# Varying a minibinder against Tat pathway signal protein

The target is Tat pathway signal protein.

Target sequence: MTTTTSFTRRGLLGAFAATTVAAAPTYSNAFGLLRGAGDYRRIKMYSGRTGESIDTIYWIEGEYIKEAAKEINYFMRDWRQDKSTNMDLRTVDIAAAAHRLMDTDEPYMLLSGYRTPQTNAMLRSRSGGVAKKSLHMKGQANDLRLNSRSVGQIFKAAKSCGAGGVGKYSRSNFVHMDCGIVRSWGS

Starting binder: KRPMNDIDKDDALELFKDMEEAQDDYKAYAKNGASTKKQVRDAKKDFLDFRKSYLNFMSQFEQ

A model of the two together, with the target as the first chain:
Amino acid sequence: MTTTTSFTRRGLLGAFAATTVAAAPTYSNAFGLLRGAGDYRRIKMYSGRTGESIDTIYWIEGEYIKEAAKEINYFMRDWRQDKSTNMDLRTVDIAAAAHRLMDTDEPYMLLSGYRTPQTNAMLRSRSGGVAKKSLHMKGQANDLRLNSRSVGQIFKAAKSCGAGGVGKYSRSNFVHMDCGIVRSWGS
Amino acid sequence: KRPMNDIDKDDALELFKDMEEAQDDYKAYAKNGASTKKQVRDAKKDFLDFRKSYLNFMSQFEQ
Repeated sequence: MTTTTSFTRRGLLGAFAATTVAAAPTYSNAFGLLRGAGDYRRIKMYSGRTGESIDTIYWIEGEYIKEAAKEINYFMRDWRQDKSTNMDLRTVDIAAAAHRLMDTDEPYMLLSGYRTPQTNAMLRSRSGGVAKKSLHMKGQANDLRLNSRSVGQIFKAAKSCGAGGVGKYSRSNFVHMDCGIVRSWGS
Repeated sequence: KRPMNDIDKDDALELFKDMEEAQDDYKAYAKNGASTKKQVRDAKKDFLDFRKSYLNFMSQFEQ
């Protein structure tokens, strides 16, 4: 049996599995709850440290847009070292889905994206600490805030996506999102 | 000792985030019935090491 399994959202959402039908392919990603929002993903951010902004559509109809990904990689770079990496766009997907759920036009403030091994070593040197891997060092995490939405609102929206790790940092006023295992923490 | 400048504040925030993530990893391992004793012990040690690093860093500054 050699069947190509290709599902469309419409075909899978049809009549068949009404009760468990949370259309599995659609609900396995950060945008599962946003099926009526169109077939594109957009992210809006600014950085207080670099003074830069980004507002880009980076995914259309099942595919990431290469040029937009490069723009995101540069924007989310380690500003201390001025060095980019290939960001894992699944972590951007969580931020973008949460943004759409919160229904705001305000760009996120990016506090931290990629962390180079050099920045990590510098932080260890200044603190007398040990090296530890961070999903920020893999380009798999970002720390974000909004002025128009509370940390609790951002946390709830990102957590509802069910697509990665979400940490709430109310005292420091930011939410951490990563594309690691689904988990949540913080106060 | 001197007050923190803007770069010091950014570095302190990064170290604080590292400590908090290690704490949450430790809590997750400690609550997971499938975790081995070694996994829980190693996660706890990592957290305590990051906490020490954060406190050492902050001890360099006024306030």

All structures and binding outcomes described here are computed predictions, not measurements.

## Trial 1

What do D10I, E20W and F50D do together? Binder D10 touches target R49, W79 and R80, forming a salt bridge with R49, while E20 rests on target Y169 and F50 on target K132.

Predicted affinity is lower, so the starting binder remains the current lead. The variant cannot be placed reliably on the target, and no single swap can be blamed.

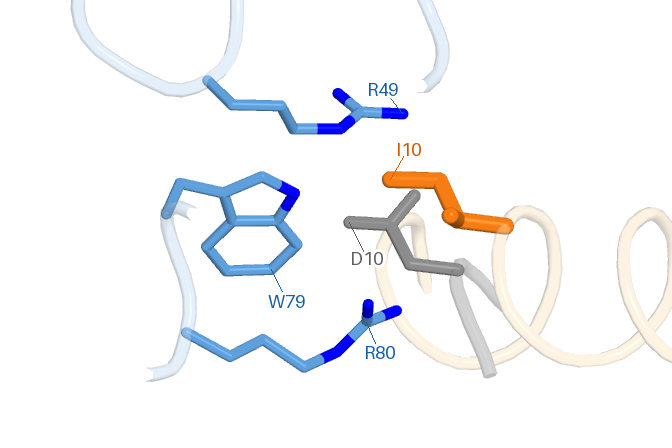
D10I beside target R49, W79 and R80, with the old side chain gray, the new one orange and target residues blue. Dashes in these pictures mark polar contacts in a single prediction; the text follows the consensus of the predictions, so the two can differ.

## Trial 2

Binder D49, in the second helix, only grazes target V130. Does lengthening it with D49E matter?

Predicted affinity is about the same, and the swap is not kept. E49 also just brushes V130, suggesting that the extra reach adds little.

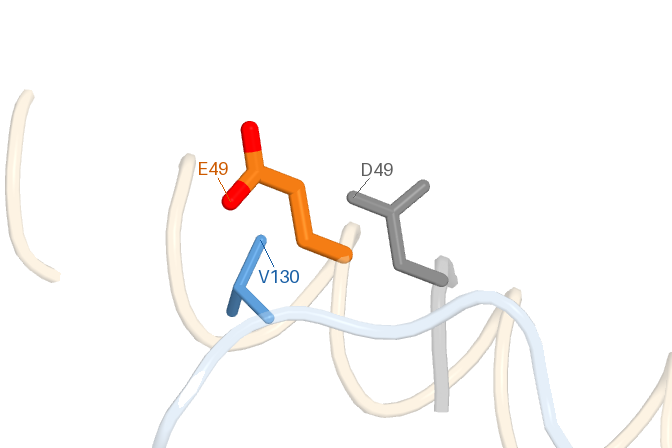
D49E beside target V130.

## Trial 3

How does the binder fare with E14W, S53L and F57D? Its E14 forms a salt bridge with target R115 and touches L123, S53 hydrogen-bonds to the backbone of target G129, and F57 lies against target R126 and S127.

Predicted affinity is far lower, with no dependable bound structure. Losing polar bonds or burying a new charge could contribute, but the effects cannot be separated.

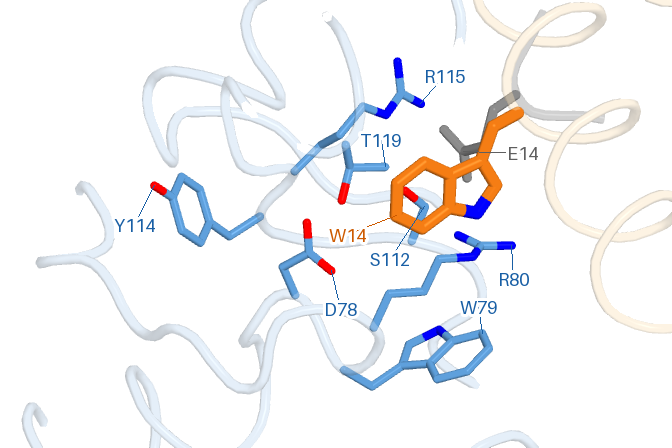
E14W with nearby target residues including R80, S112 and R115.

## Trial 4

What follows from E14G, D46F and F57N? Binder E14 pairs with target R115, D46 pairs with target K132, and F57 covers target R126 and S127.

The result is much lower predicted affinity and an uncertain placement. Removing acids that face basic target residues may matter, as may losing the F57 ring or putting flexible glycine in a helix.

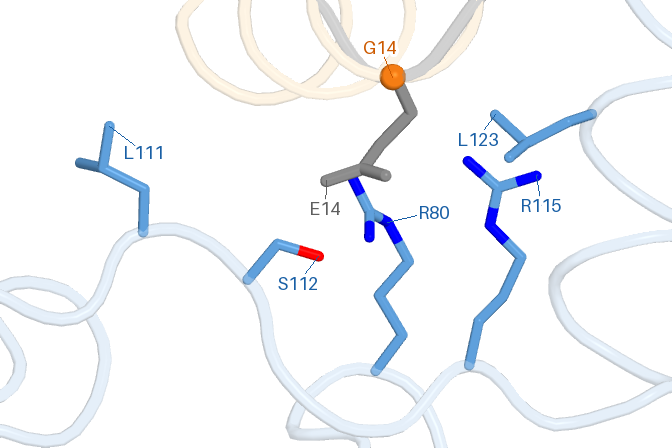
E14G overlaid on the earlier design's pose, near target R80, R115 and L123.

## Trial 5

Binder E14 leans on target L123 while pairing with R115. What does E14Q do alone?

Predicted affinity is far lower, and no trustworthy complex emerges. Glutamine has nearly the shape of glutamate but no charge, so the salt bridge to R115 is probably what this position supplies.

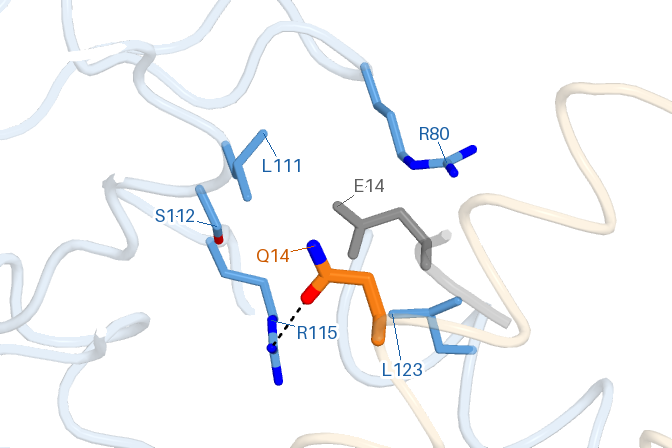
E14Q near target R80, S112, R115 and L123.

## Trial 6

Binder L15, in the first helix, sits against target L123 and S127. How does L15F compare?

It has lower predicted affinity. Phenylalanine keeps the position hydrophobic, and without a reliable bound structure the contacts cannot explain the loss.

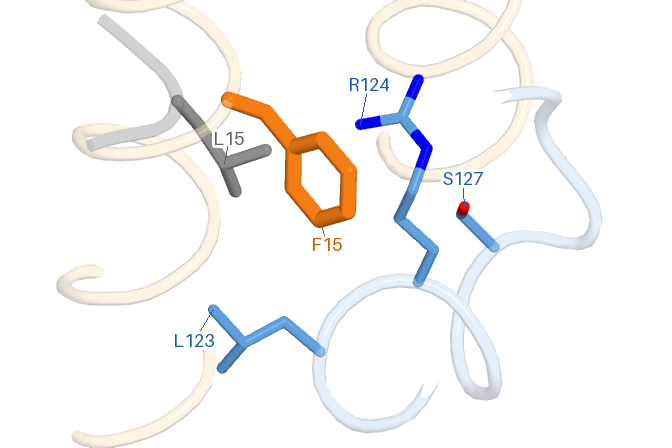
L15F beside target L123, R124 and S127.

## Trial 7

What happens with F50R, where the binder's ring rests on target K132?

Predicted affinity falls steeply, and the binder's position becomes uncertain. A plausible cause is repulsion between the new arginine and the positively charged K132.

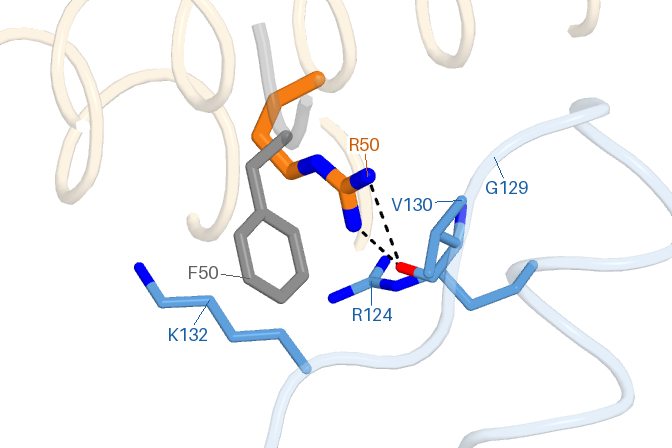
F50R near target R124, G129, V130 and K132.

## Trial 8

Binder D11 forms salt bridges with target R80 and R126 and nestles against M122 and L123. What is the effect of D11S?

Predicted affinity is much lower, with no clear binding arrangement. Small, neutral serine probably gives up the charge pairing without offering enough packing in return.

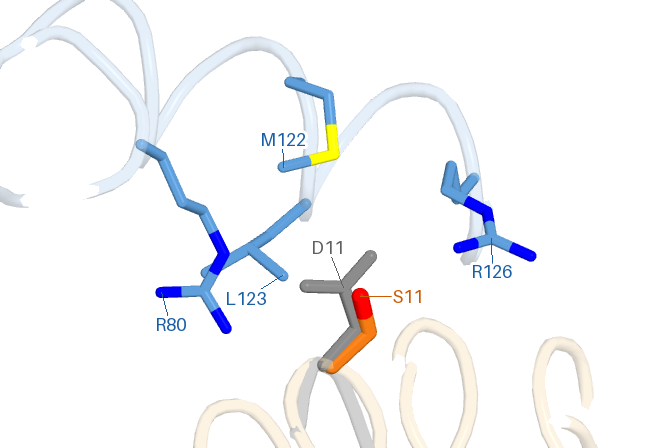
D11S overlaid on the earlier design's pose, near target R80, M122, L123 and R126.

## Trial 9

Binder D24, farther along the first helix, touches target W185 and hydrogen-bonds to it. What is the effect of D24S?

Predicted affinity is higher, and this variant becomes the current lead. S24 still touches W185, without the hydrogen bond. Elsewhere, binder L13 meets target F174 and F16 meets target Y169, although D10 loses its backbone bond to target R80. Removing a charge may let the helix settle against this aromatic patch.

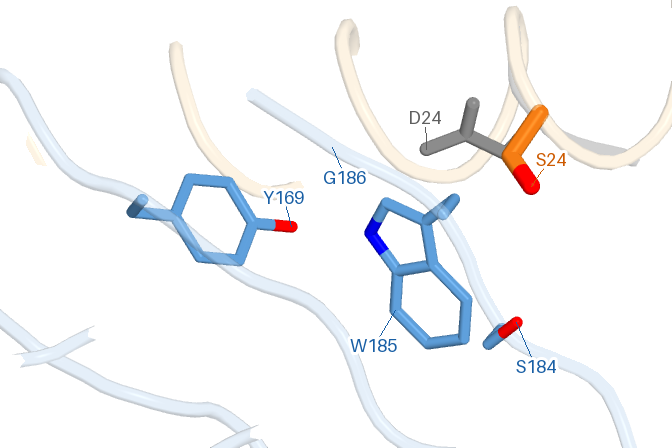
D24S near target Y169, S184, W185 and G186.

## Trial 10

How do K17L, D49E and F57M affect the current lead? Binder K17 forms a salt bridge with target D143 and lies along Y169 and F174, D49 skims target V130, and F57 contacts target R126 and S127.

Together they give far lower predicted affinity. L17 retains only F174, M57 only R126, and E49 still skims V130. Since D49E alone changed little earlier, the lost salt bridge or the reduced packing at 17 and 57 is the likelier cause.

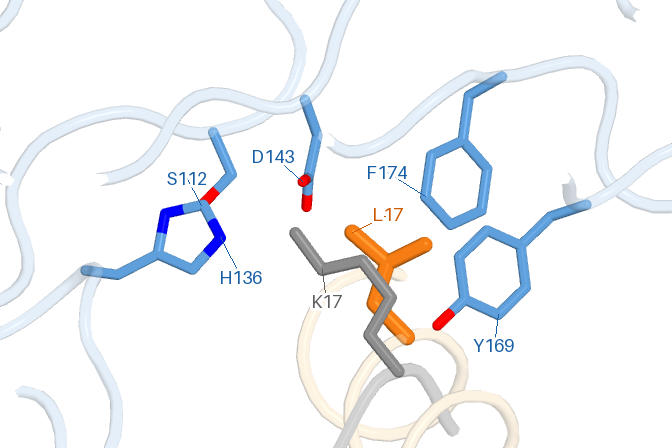
K17L with nearby target residues including D143, Y169 and F174.

## Trial 11

Binder F61, in the tail after the second helix, makes only glancing contact with target R126. Does F61V make a difference?

Yes, predicted affinity is lower. V61 has no lasting target contact, while binder D11 loses touch with target M122 and F50 with target A131. The ring may help position the helices, though its own contact hardly explains the result.

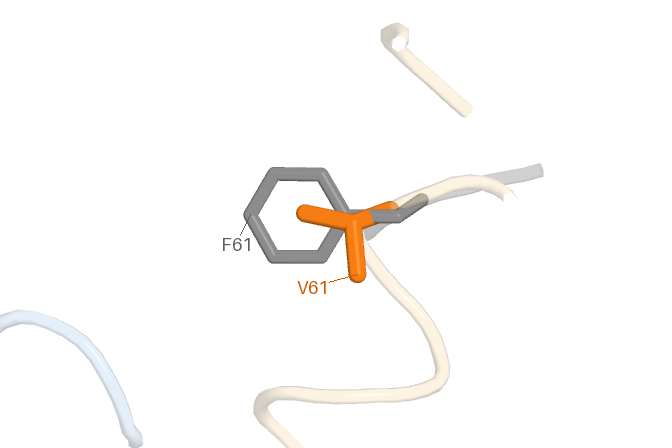
F61V, with the old binder overlaid on the new pose and no target residue close enough to draw.

## Trial 12

What does D11W do, given that binder D11 pairs with target R80 and R126 and touches M122 and L123?

Predicted affinity is essentially unchanged, so the current lead stays. W11 spreads across target R80, T119, M122, L123 and R126, and new salt bridges join binder D18 to target R124 and binder D49 to target K132. These gains apparently offset the lost charge pairing, with a breadth of packing that serine could not supply.

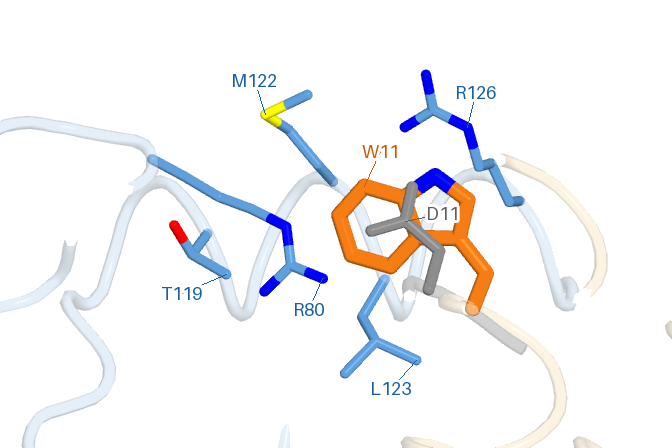
D11W among target R80, T119, M122, L123 and R126.

## Trial 13

Binder R2, in the opening loop, lies near the similarly charged target R126. What comes of R2K?

Predicted affinity holds about level, and the swap is set aside. K2 makes no persistent contact with the target, suggesting that the nearby like charge costs little.

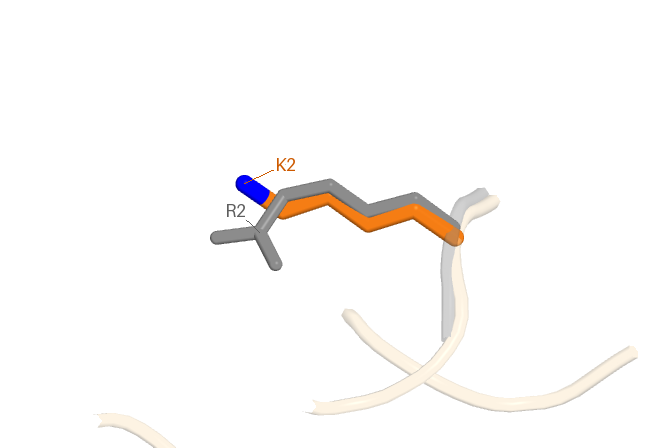
R2K, with the old binder overlaid on the new pose and no target residue near enough to show.

## Trial 14

Binder D25, in the first helix, forms a salt bridge with target R183. How does D25I fare?

Predicted affinity is far higher, and D25I joins D24S in the current lead. I25 presses against R183. Binder E21 gives up its own salt bridge to R183, escapes the like charge of target D178 and hydrogen-bonds to the backbone of target L135. Binder L13 also reaches target S172, and D18 pairs with target R124. Arginine offers a nonpolar stem as well as a charge, and packing against it may seat the whole helix better.

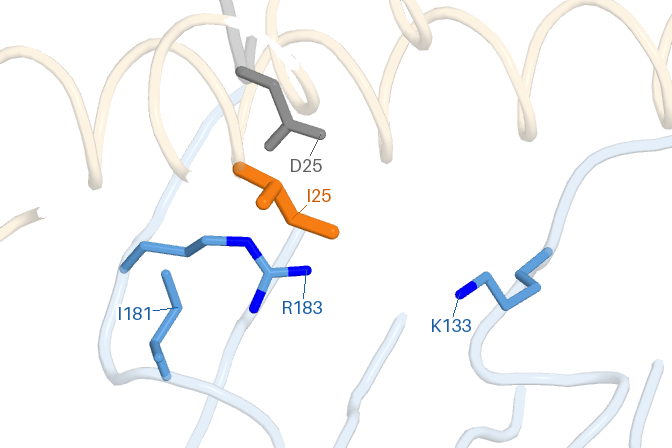
D25I near target K133, I181 and R183.

## Trial 15

What do L15Y, E20M and F50N do together? In the current lead, binder L15 touches target S127, E20 touches target Y169, and F50 touches target R124 and K132.

Predicted affinity is higher, and all three are carried forward. Y15 lies against target L123, S127 and K132, hydrogen-bonding to S127 and the L123 backbone. M20 spans target Y169 and W185, and N50 hydrogen-bonds to the backbone of target K133. Binder D18 trades target R124 for K132.

Tyrosine's hydroxyl may provide what phenylalanine lacked at 15, and methionine plausibly suits the aromatic patch, but no swap can be credited alone.

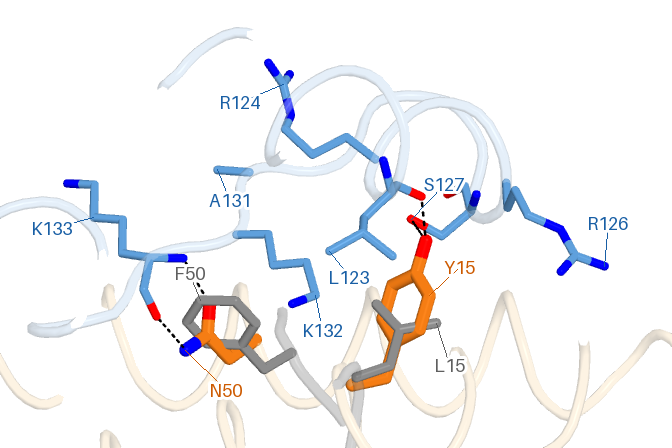
L15Y and F50N with target residues including L123, S127, K132 and K133.

## Trial 16

How does the combination of Y15W, D18H and S24Y compare? Binder Y15 hydrogen-bonds to target L123 and S127, D18 pairs with target R115 and K132, and S24 now hydrogen-bonds to target R183 while touching W185.

Its predicted affinity is far lower, and no credible bound arrangement appears. The missing hydroxyl at 15, the lost negative charge at 18 and crowding at 24 are all possible causes.

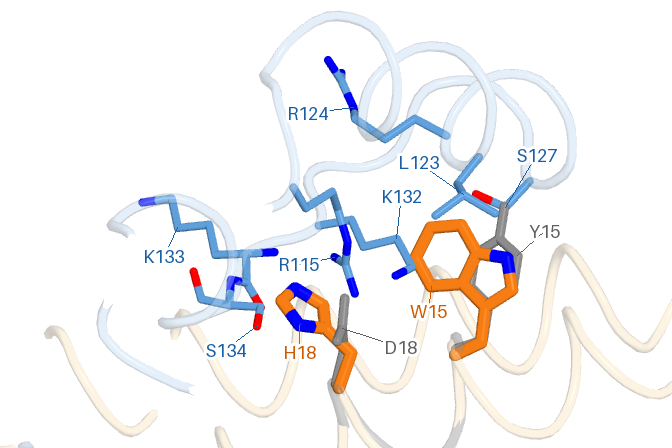
Y15W and D18H overlaid on the earlier design's pose, near target R115, L123, S127 and K132.

## Trial 17

Binder I25 rests against target R183. What does the reverse swap, I25D, do in this setting?

Predicted affinity is lower. The salt bridge to R183 returns, but binder E21 loses contact with target H176, D49 with target A131, and N50 with the backbone of target K133. This supports the idea that isoleucine helps seat the wider interface.

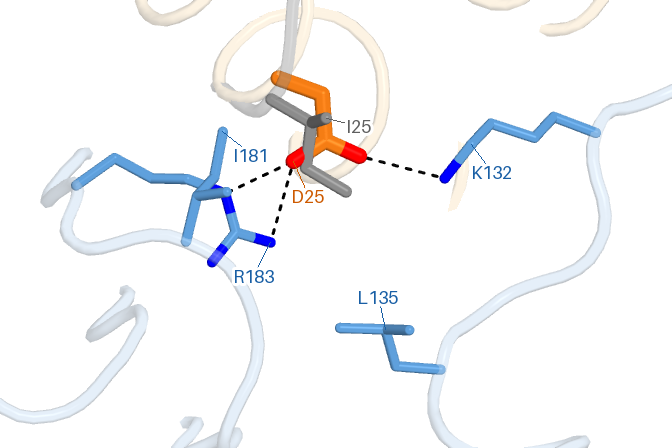
I25D near target K132, L135, I181 and R183.

## What the predictions favor

The best design carries L15Y, E20M, D24S, D25I and F50N. Its interface is modelled with confidence, and its predicted affinity is far higher than the starting binder's.

Final binder: KRPMNDIDKDDALEYFKDMMEAQSIYKAYAKNGASTKKQVRDAKKDFLDNRKSYLNFMSQFEQ

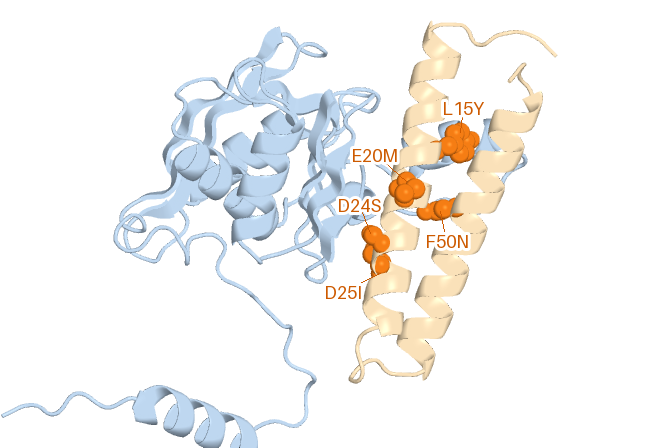
The whole final complex, with the target pale blue, the binder pale orange and side chains that differ from the start as orange spheres.

The binder's first helix carries much of the interface. The predictions favor an acid at 14 facing target R115, and either aspartate or broadly packing tryptophan at 11. Binder K17 and D18 also pair with opposite charges, though they were changed only alongside other residues. Near target R183 and W185, uncharged residues do better than aspartate: small serine at 24 and hydrophobic isoleucine at 25.

Binder Y15, M20 and N50 are favored as a set, combining hydrogen bonds to the target backbone with packing on its aromatic patch. The predictions also support keeping binder F61 and, less directly, F57.

The binder swaps to avoid are those that neutralize 14, put serine at 11, place phenylalanine alone at 15, bring arginine to 50 or restore aspartate at 25, even though that aspartate forms a salt bridge.